# A nanobody against a RelE/ParE family toxin

The target was a bacterial RelE/ParE family toxin from a type II toxin-antitoxin system.

Target sequence: MKIVWTQLALADLDAAYNYIAASNPNAAIDIIDHIEKALDQLIKYPEIGQFCRFPGTRELIITRTPFIIPYRVQADQIEILAIIHGARRWSDKL

Starting nanobody, numbered sequentially along the chain: QVQLQESGGGLVQAGGSLRLSCAASGTSLTLSILGWYRQAPGKEREFVATILFSGGTNYADSVKGRFTISRDNAKNTVYLQMNSLKPEDTAVYYCAVDRSRYGDYDYWGQGTQVTVSS

Backbone model:
Amino acid sequence: MKIVWTQLALADLDAAYNYIAASNPNAAIDIIDHIEKALDQLIKYPEIGQFCRFPGTRELIITRTPFIIPYRVQADQIEILAIIHGARRWSDKL
Amino acid sequence: QVQLQESGGGLVQAGGSLRLSCAASGTSLTLSILGWYRQAPGKEREFVATILFSGGTNYADSVKGRFTISRDNAKNTVYLQMNSLKPEDTAVYYCAVDRSRYGDYDYWGQGTQVTVSS
């Protein structure tokens, strides 16, 4: 089982890093570390995320961060679709 | 084991161009912040450029508009295109990888010499 990043998800990662690093570069690096830790768990437990609004997709909440990762499990790979700021998502759901 | 190997340095006349390459082995660069640094004789190592995961870049003021950092994740390689070179750009150039993994430290290459003659 391997992680595959879409270009959109990598661009979201750039944006998340830049947003945080503008005021706290060490916190921006810590966010990347949290994402890597969460993806290591996702490799072990691909179905740990909840089903989301798109068919065949799940969402992984990155604890201690505001970020949510939509992903898809396909054959022997996990496709990372995006990185979404949870505050925007919560306002849509209310 | 992570290894970084720079190449592409050399002697060039002022106004000329060089392209530096840094190939990594032992790790994937996809989730790494990549950078170039340089050290002139008798000076401290200084920042040149960084590139983020999908291509966001930042440059030292002294090189903006002349240098371009890029990455090729498929080749596990980071590049520095250096145009309009000046004698002040003479230095050993190092590539660096900022590992996002737990407790890991930055990795540095051995460096490649760039000499710009006037």
């Amino acid at each position: 089982m391997k992680i595959v990043w879409t270009q959109l998800a990598l661009a979201d990662l750039d944006a998340a890093y830049n947003y945080i690093a503008a005021s706290n570069p060490n916190a921006a690096i810590d966010i990347i570390d949290h994402i890597e830790k969460a993806l290591d768990q996702l490799i072990k437990y691909p179905e740990i995320g909840q089903f989301c609004r798109f068919p065949g997709t799940r969402e992984l909440i990155i604890t201690r961060t505001p970020f949510i990762i939509p992903y898809r499990v396909q054959a022997d790979q996990i496709e990372i679709l995006a990185i979404i700021h949870g505050a925007r998502r919560w306002s849509d759901k209310l | 084991q992570v290894q970084l190997q720079e190449s592409g340095g050399g002697l060039v006349q002022a106004g000329g161009s060089l392209r530096l390459s840094c190939a990594a082995s032992g790790t994937s660069l996809t989730l790494s912040i990549l950078g170039w640094y340089r050290q002139a004789p008798g000076k401290e190592r200084e920042f040149v450029a960084t590139i983020l995961f999908s291509g966001g870049t930042n440059y030292a003021d002294s090189v903006k508009g002349r240098f371009t950092i890029s990455r090729d994740n498929a080749k596990n390689t980071v590049y520095l295109q250096m145009n309009s070179l000046k004698p002040e750009d003479t230095a050993v150039y190092y590539c660096a990888v900022d590992r996002s993994r737990y407790g890991d430290y930055d990795y540095w290459g051995q460096g490649t010499q760039v000499t710009v003659s006037s």

Every structure and effect on binding described here was computed from a model of the interface, not measured.

## The CDR2 loop

The first candidate, Ser54→Gly + Gly56→Ser in the binder's CDR2, had a large positive predicted effect and became the running best. Ser54 had rested against target Leu10 and Ala11 and hydrogen-bonded to target Asp14. Gly54 kept only the backbone bond to that aspartate but added another to target Gln7. Ser56 retained its predecessor's backbone bond to Asp14 and brought a side-chain hydrogen bond and close packing with it. Moving the hydroxyl along the loop probably suited the carboxylate better, though neither swap was tested alone.

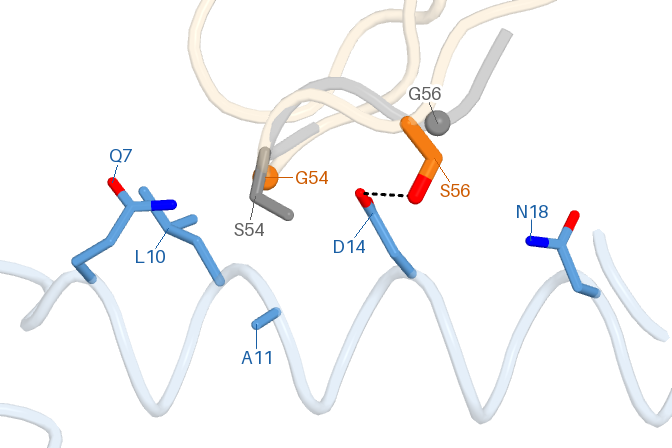
Ser54→Gly + Gly56→Ser, with old side chains in gray, new ones in orange, and target Gln7, Leu10, Ala11, Asp14 and Asn18 in blue. These views use one predicted model apiece and draw its polar contacts as dashes; the description keeps to bonds found in a majority of the models.

For Phe53→Asn + Gly54→Arg, the predicted effect was strongly negative. Phe53 had lain against target Leu13, Tyr17 and Ile32, a hydrophobic patch on the helices, and the altered binder could not be placed reliably. Either the loss of that ring or the added bulk at position 54 could have been responsible.

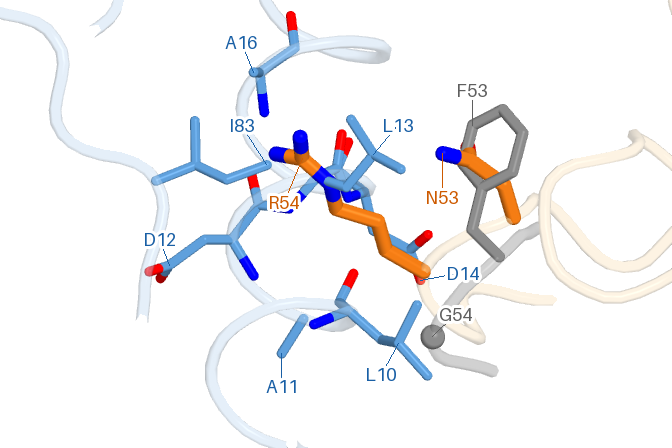
Phe53→Asn + Gly54→Arg laid onto the earlier design's pose, near target Leu10, Ala11, Leu13 and Asp14.

Leu52→Met + Gly54→Val also had a large negative predicted effect. Leu52 had contacted target Asp14 and Tyr17, but no dependable complex emerged after the swaps. A branched valine may have resisted a turn that glycine adopts easily, while flexible methionine may have fitted less snugly than leucine.

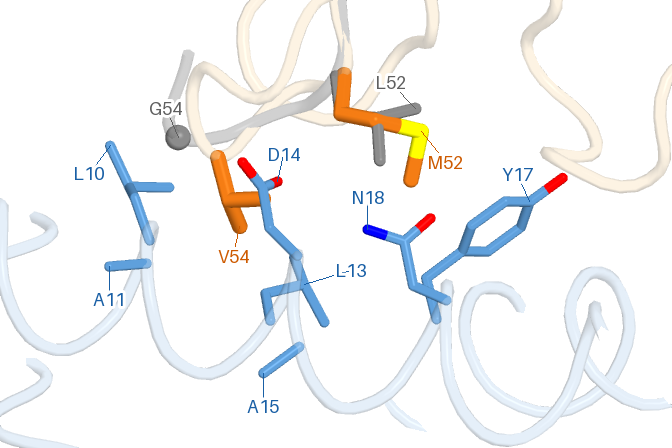
Leu52→Met + Gly54→Val superimposed on the earlier pose, with target Leu10, Ala11, Asp14 and Tyr17.

## Across CDR1, CDR2 and CDR3

In CDR1, the single swap Thr30→Ser gave a negative predicted effect. Thr30 had leaned on target Trp5, whereas serine made no lasting contact. The two differ by a methyl group, which suggests that this small nonpolar surface was useful against the indole ring.

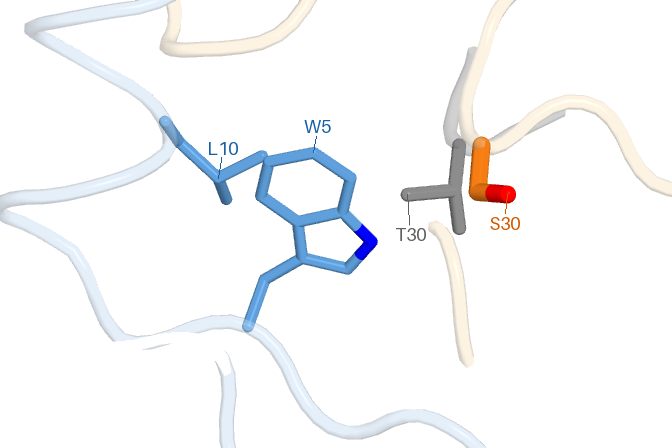
Thr30→Ser beside target Trp5 and Leu10.

When the candidate was Thr30→Ser + Phe53→Arg, the predicted effect was strongly negative, and the binder's placement became uncertain. Besides trimming the side chain that met target Trp5, it put a charge where phenylalanine had met the hydrophobic patch. Since serine alone had cost less, arginine probably accounted for the further decline.

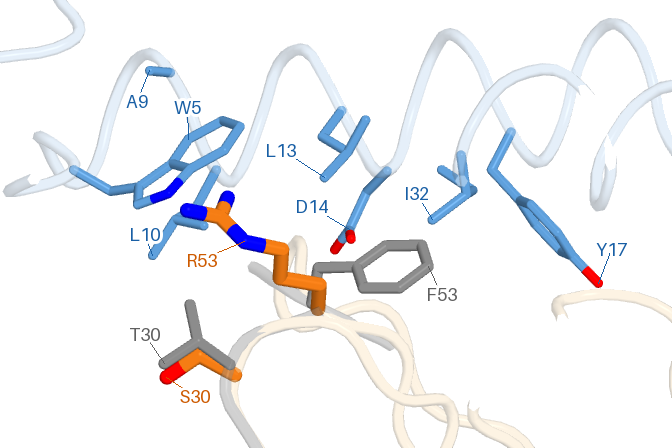
Thr30→Ser + Phe53→Arg laid onto the earlier pose, with target Trp5, Leu13, Tyr17 and Ile32.

The predicted effect of Leu31→Ile + Gly55→Glu, in CDR1 and CDR2 respectively, was negative. Ile31 kept leucine's contacts with target Trp5 and Glu36 and also reached target Leu13. Glu55 preserved the backbone hydrogen bond to target Asp14, but neighbouring Gly54 lost its bond to target Gln7. An acid so near Asp14 may have disturbed the loop, although the different branching of isoleucine could also have mattered.

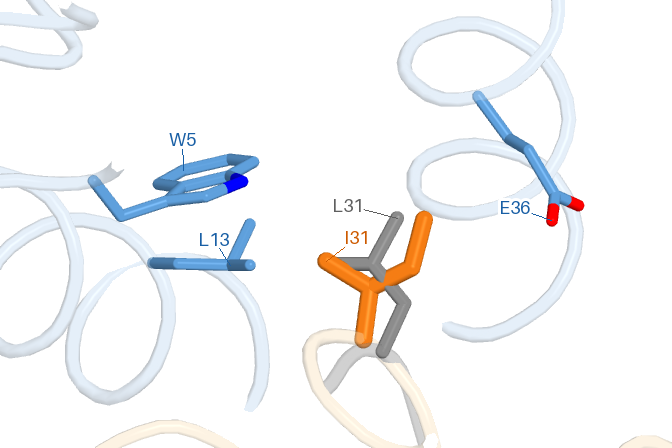
Leu31→Ile among target Trp5, Leu13 and Glu36.

Phe53→Lys + Arg99→Lys produced a large negative predicted effect. Arg99, in CDR3, had formed a salt bridge with target Glu36. Lysine could in principle do the same, but the modelled complex was too uncertain to tell. Replacing the ring at position 53 with a charged chain was the more drastic change and seems the likelier cause.

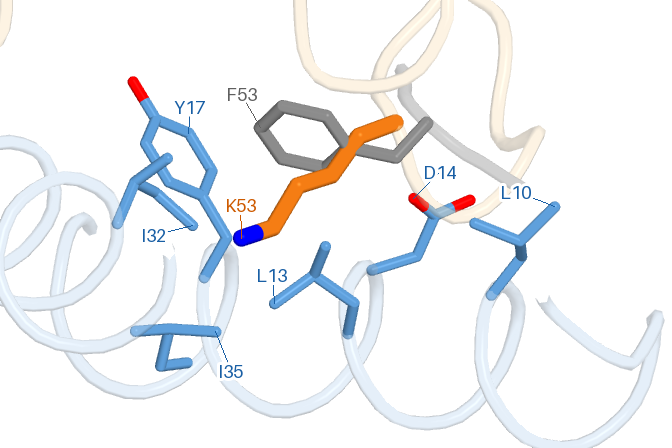
Phe53→Lys superimposed on the earlier pose, near target Leu13, Asp14, Tyr17 and Ile32.

Further along CDR3, Arg101→Tyr was strongly negative in its predicted effect. Arg101 had lain against target Asp33 and formed a salt bridge with it, while tyrosine found no consistent partner. A rigid, neutral ring was apparently a poor substitute for a flexible cation beside this acidic stretch of helix.

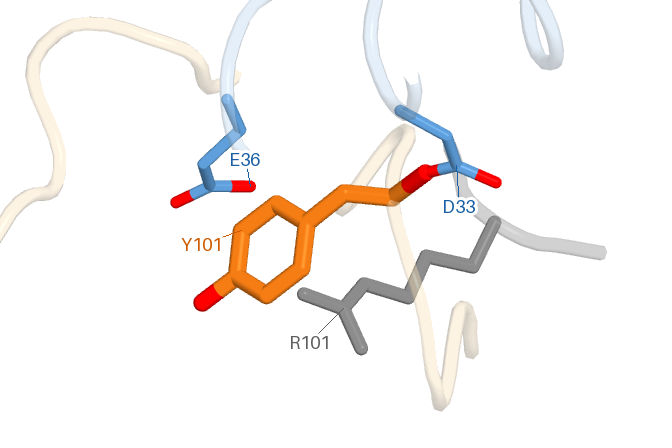
Arg101→Tyr, with the old binder laid onto the new pose, near target Asp33 and Glu36.

With Leu31→Tyr + Gly54→Lys, the predicted effect was again large and negative. Leu31 had fitted against target Trp5 and Glu36, and the Gly54 backbone had bonded to target Gln7 and Asp14. Both swaps added bulk at closely apposed surfaces, so crowding is plausible, but there was no trustworthy pose in which to locate it.

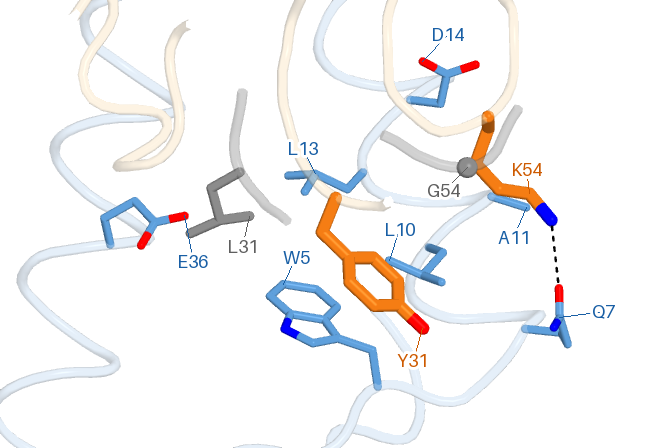
Leu31→Tyr + Gly54→Lys with target Trp5, Gln7, Asp14 and Glu36.

The CDR3 swap Ser100→Thr had an essentially neutral predicted effect and was not kept. Serine had only grazed target Ile29, and threonine made no persistent contact. The extra methyl group seems to have had little to engage at this edge of the interface.

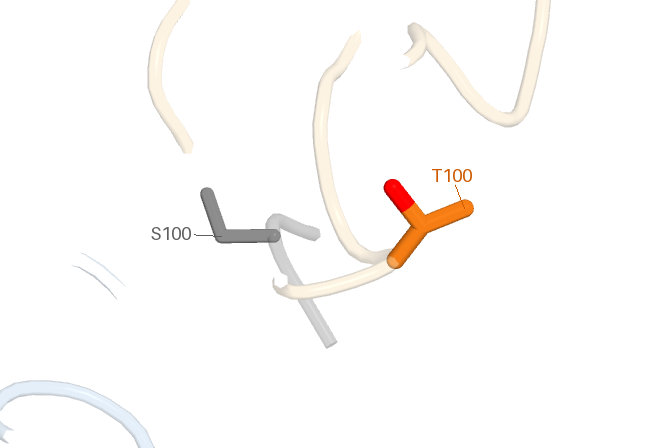
Ser100→Thr, with the old binder laid onto the new pose and no target residue close enough to draw.

Tested alone, Phe53→Arg had a strongly negative predicted effect. This swap was enough to leave the binder without a well-defined position, even with Thr30 intact. Arginine is long and has a flat end, but its charge is costly to bury, and target Leu13, Tyr17 and Ile32 presumably offered too little compensation.

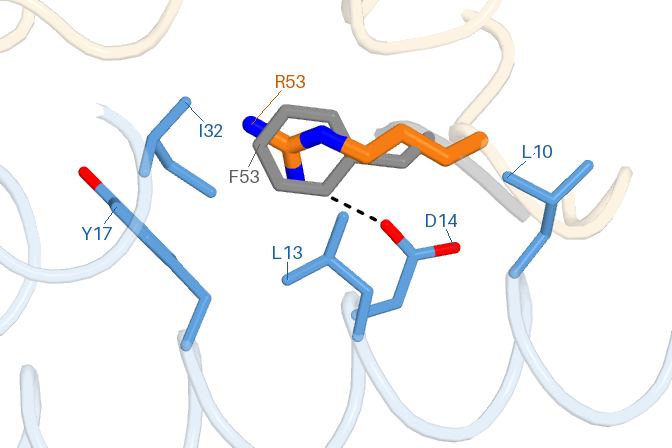
Phe53→Arg beside target Leu13, Asp14, Tyr17 and Ile32.

Thr57→Ala + Arg101→Lys gave a positive predicted effect, and both swaps entered the running best. Position 57, in CDR2, had no stable target contact before or after. Lys101 gave up arginine's salt bridge to target Asp33 and merely brushed target Ile29, so these contacts do not explain the gain. Unlike tyrosine, lysine did preserve a positive charge near the acidic surface, which may be why it was tolerated, but the credit cannot be assigned to either swap.

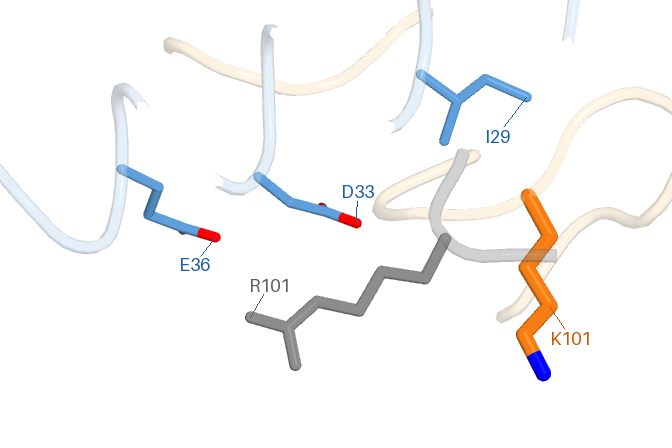
Arg101→Lys near target Ile29, Asp33 and Glu36.

## CDR1 and the neighbouring tip of CDR2

On this new background, the predicted effect of Leu31→Met + Ile33→Asn was strongly negative. Binder Leu31 had met target Trp5 and Glu36, and binder Ile33 had sat against target Tyr17. The candidate could not be positioned with confidence. Polar asparagine was probably a poor partner for the tyrosine ring, though methionine may have contributed too.

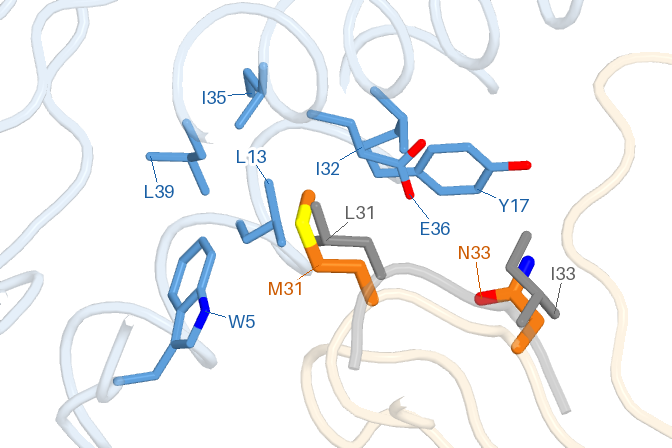
Leu31→Met + Ile33→Asn with target Trp5, Leu13, Tyr17 and Glu36.

A large negative predicted effect followed Phe53→Trp + Gly54→Lys, with no reliable arrangement of the two proteins. Tryptophan preserved aromatic character but may have been too broad for the patch around target Leu13. Lysine, meanwhile, replaced a glycine whose backbone lay close to target Asp14, so the pair left open whether tryptophan alone could fit.

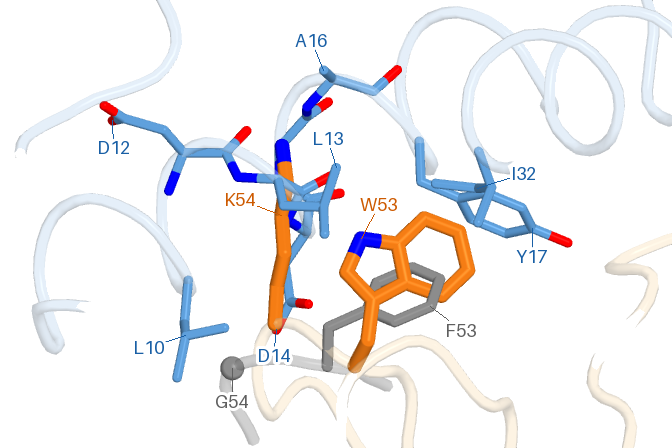
Phe53→Trp + Gly54→Lys laid onto the earlier pose, with target Leu10, Leu13, Asp14, Tyr17 and Ile32.

For Ser32→Arg in CDR1, the predicted effect was positive, making this candidate the running best. Serine had made no regular contact, and arginine came only lightly against target Glu36. So slight a touch hardly explains the result. Longer-range attraction to the acidic helix is a reasonable inference, although Arg32 formed no steady salt bridge.

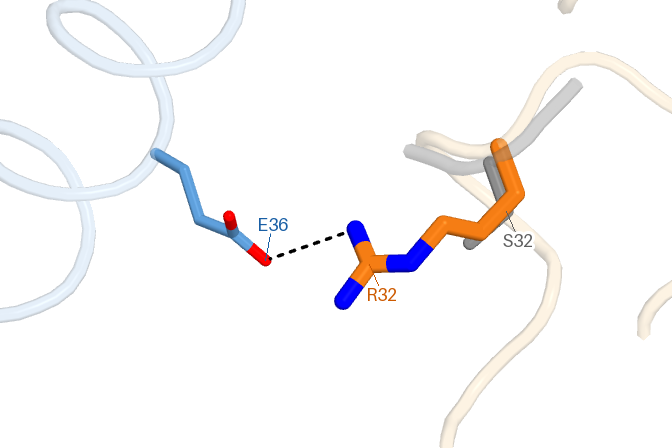
Ser32→Arg beside target Glu36.

Thr30→Phe + Leu31→Ile carried a negative predicted effect. Phe30 still met target Trp5, Ile31 added target Leu13 to leucine's contacts, and binder Phe53 gained packing against target Asp14. Added contacts thus did not mean a better modelled fit. Both candidates containing Ile31 fell behind, which casts suspicion on its shape, but neither isolated it.

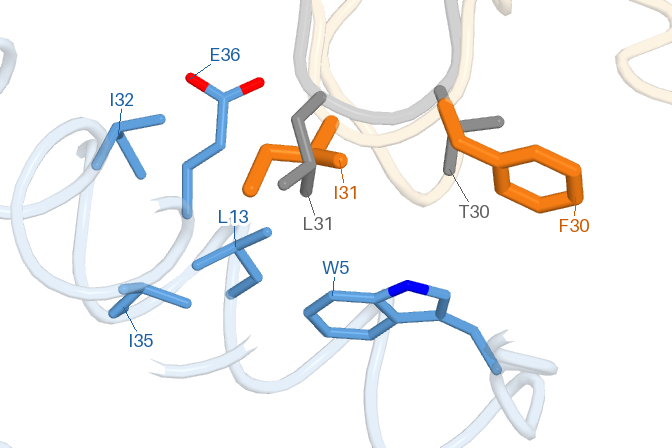
Thr30→Phe + Leu31→Ile near target Trp5, Leu13 and Glu36.

The single swap Leu31→Arg had a large negative predicted effect and left the binding pose unresolved. Target Glu36 might seem a natural partner for arginine, but leucine had also been lying against target Trp5. Position 31 apparently needed compact nonpolar packing, whereas the less engaged position 32 next door could accept a charge.

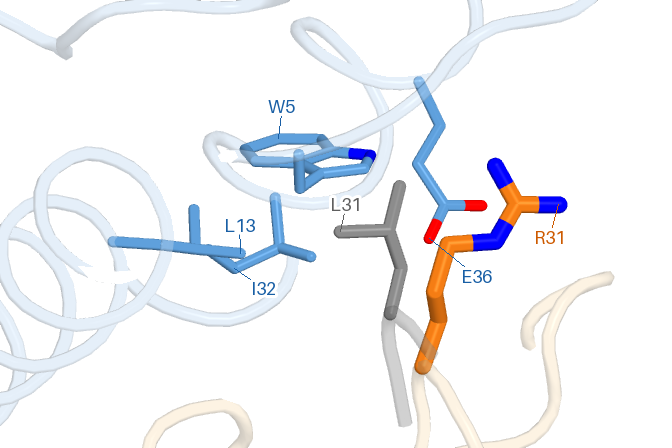
Leu31→Arg among target Trp5, Leu13, Ile32 and Glu36.

Back in CDR2, the predicted effect of Phe53→Ile was strongly negative. Isoleucine still touched target Leu13 and Ile32 and kept the backbone bond to target Asp14. It no longer reached target Tyr17, however, and binder Gly54 lost its bond to target Gln7. Hydrophobicity alone seems to have been insufficient: the phenyl ring probably both spanned the patch and helped set the loop's position.

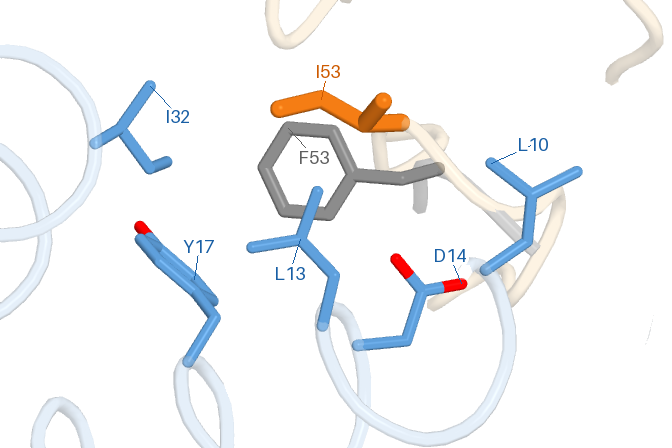
Phe53→Ile with target Leu13, Asp14, Tyr17 and Ile32.

## The interface as a whole

The best design overall combined Ser32→Arg + Ser54→Gly + Gly56→Ser + Thr57→Ala + Arg101→Lys. Relative to the start, the predicted effect was large and positive, and the interface was modelled with confidence.

Final sequence: QVQLQESGGGLVQAGGSLRLSCAASGTSLTLRILGWYRQAPGKEREFVATILFGGSANYADSVKGRFTISRDNAKNTVYLQMNSLKPEDTAVYYCAVDRSKYGDYDYWGQGTQVTVSS

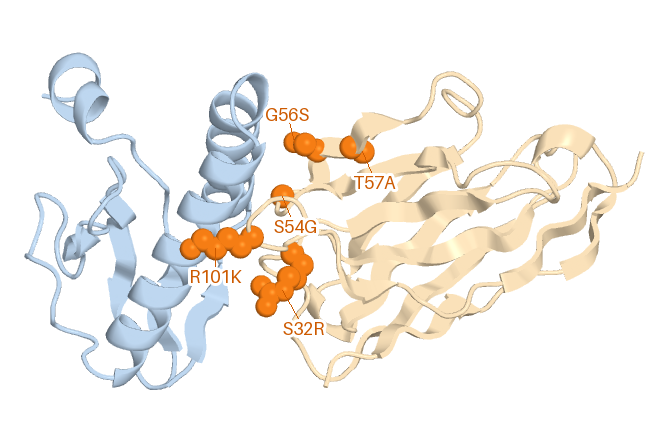
The final complex, with the target in pale blue, the binder in pale orange and the side chains that differ from the start as orange spheres.

The predictions favor a binder that covers the target's nonpolar surface with closely matched shapes. Phenylalanine at binder position 53 is the clearest preference, reaching across target Leu13, Tyr17 and Ile32. Binder Ile33 and Leu52 add aliphatic packing against that tyrosine, while binder Thr30 and Leu31 cover target Trp5.

They also favor two ways of meeting the target's acids. Target Asp14 is held by backbone hydrogen bonds from binder residues 53 to 56, with glycine at 54 and a serine hydroxyl at 56 as the best combination tried. Target Asp33 and Glu36 form salt bridges with binder Arg99 in the final model, and basic side chains at binder positions 32 and 101 appear to suit their surroundings despite little direct contact.

The predictions argue against charge at binder positions 31 and 53, losing the ring at 53, trimming Thr30 to serine and placing tyrosine at 101. Bulky residues at 54 also accompanied large predicted losses, though always alongside another swap. The favored binder keeps its hydrophobic centre intact and its CDR2 turn compact, with positive charge at the rim facing the target's acidic helix.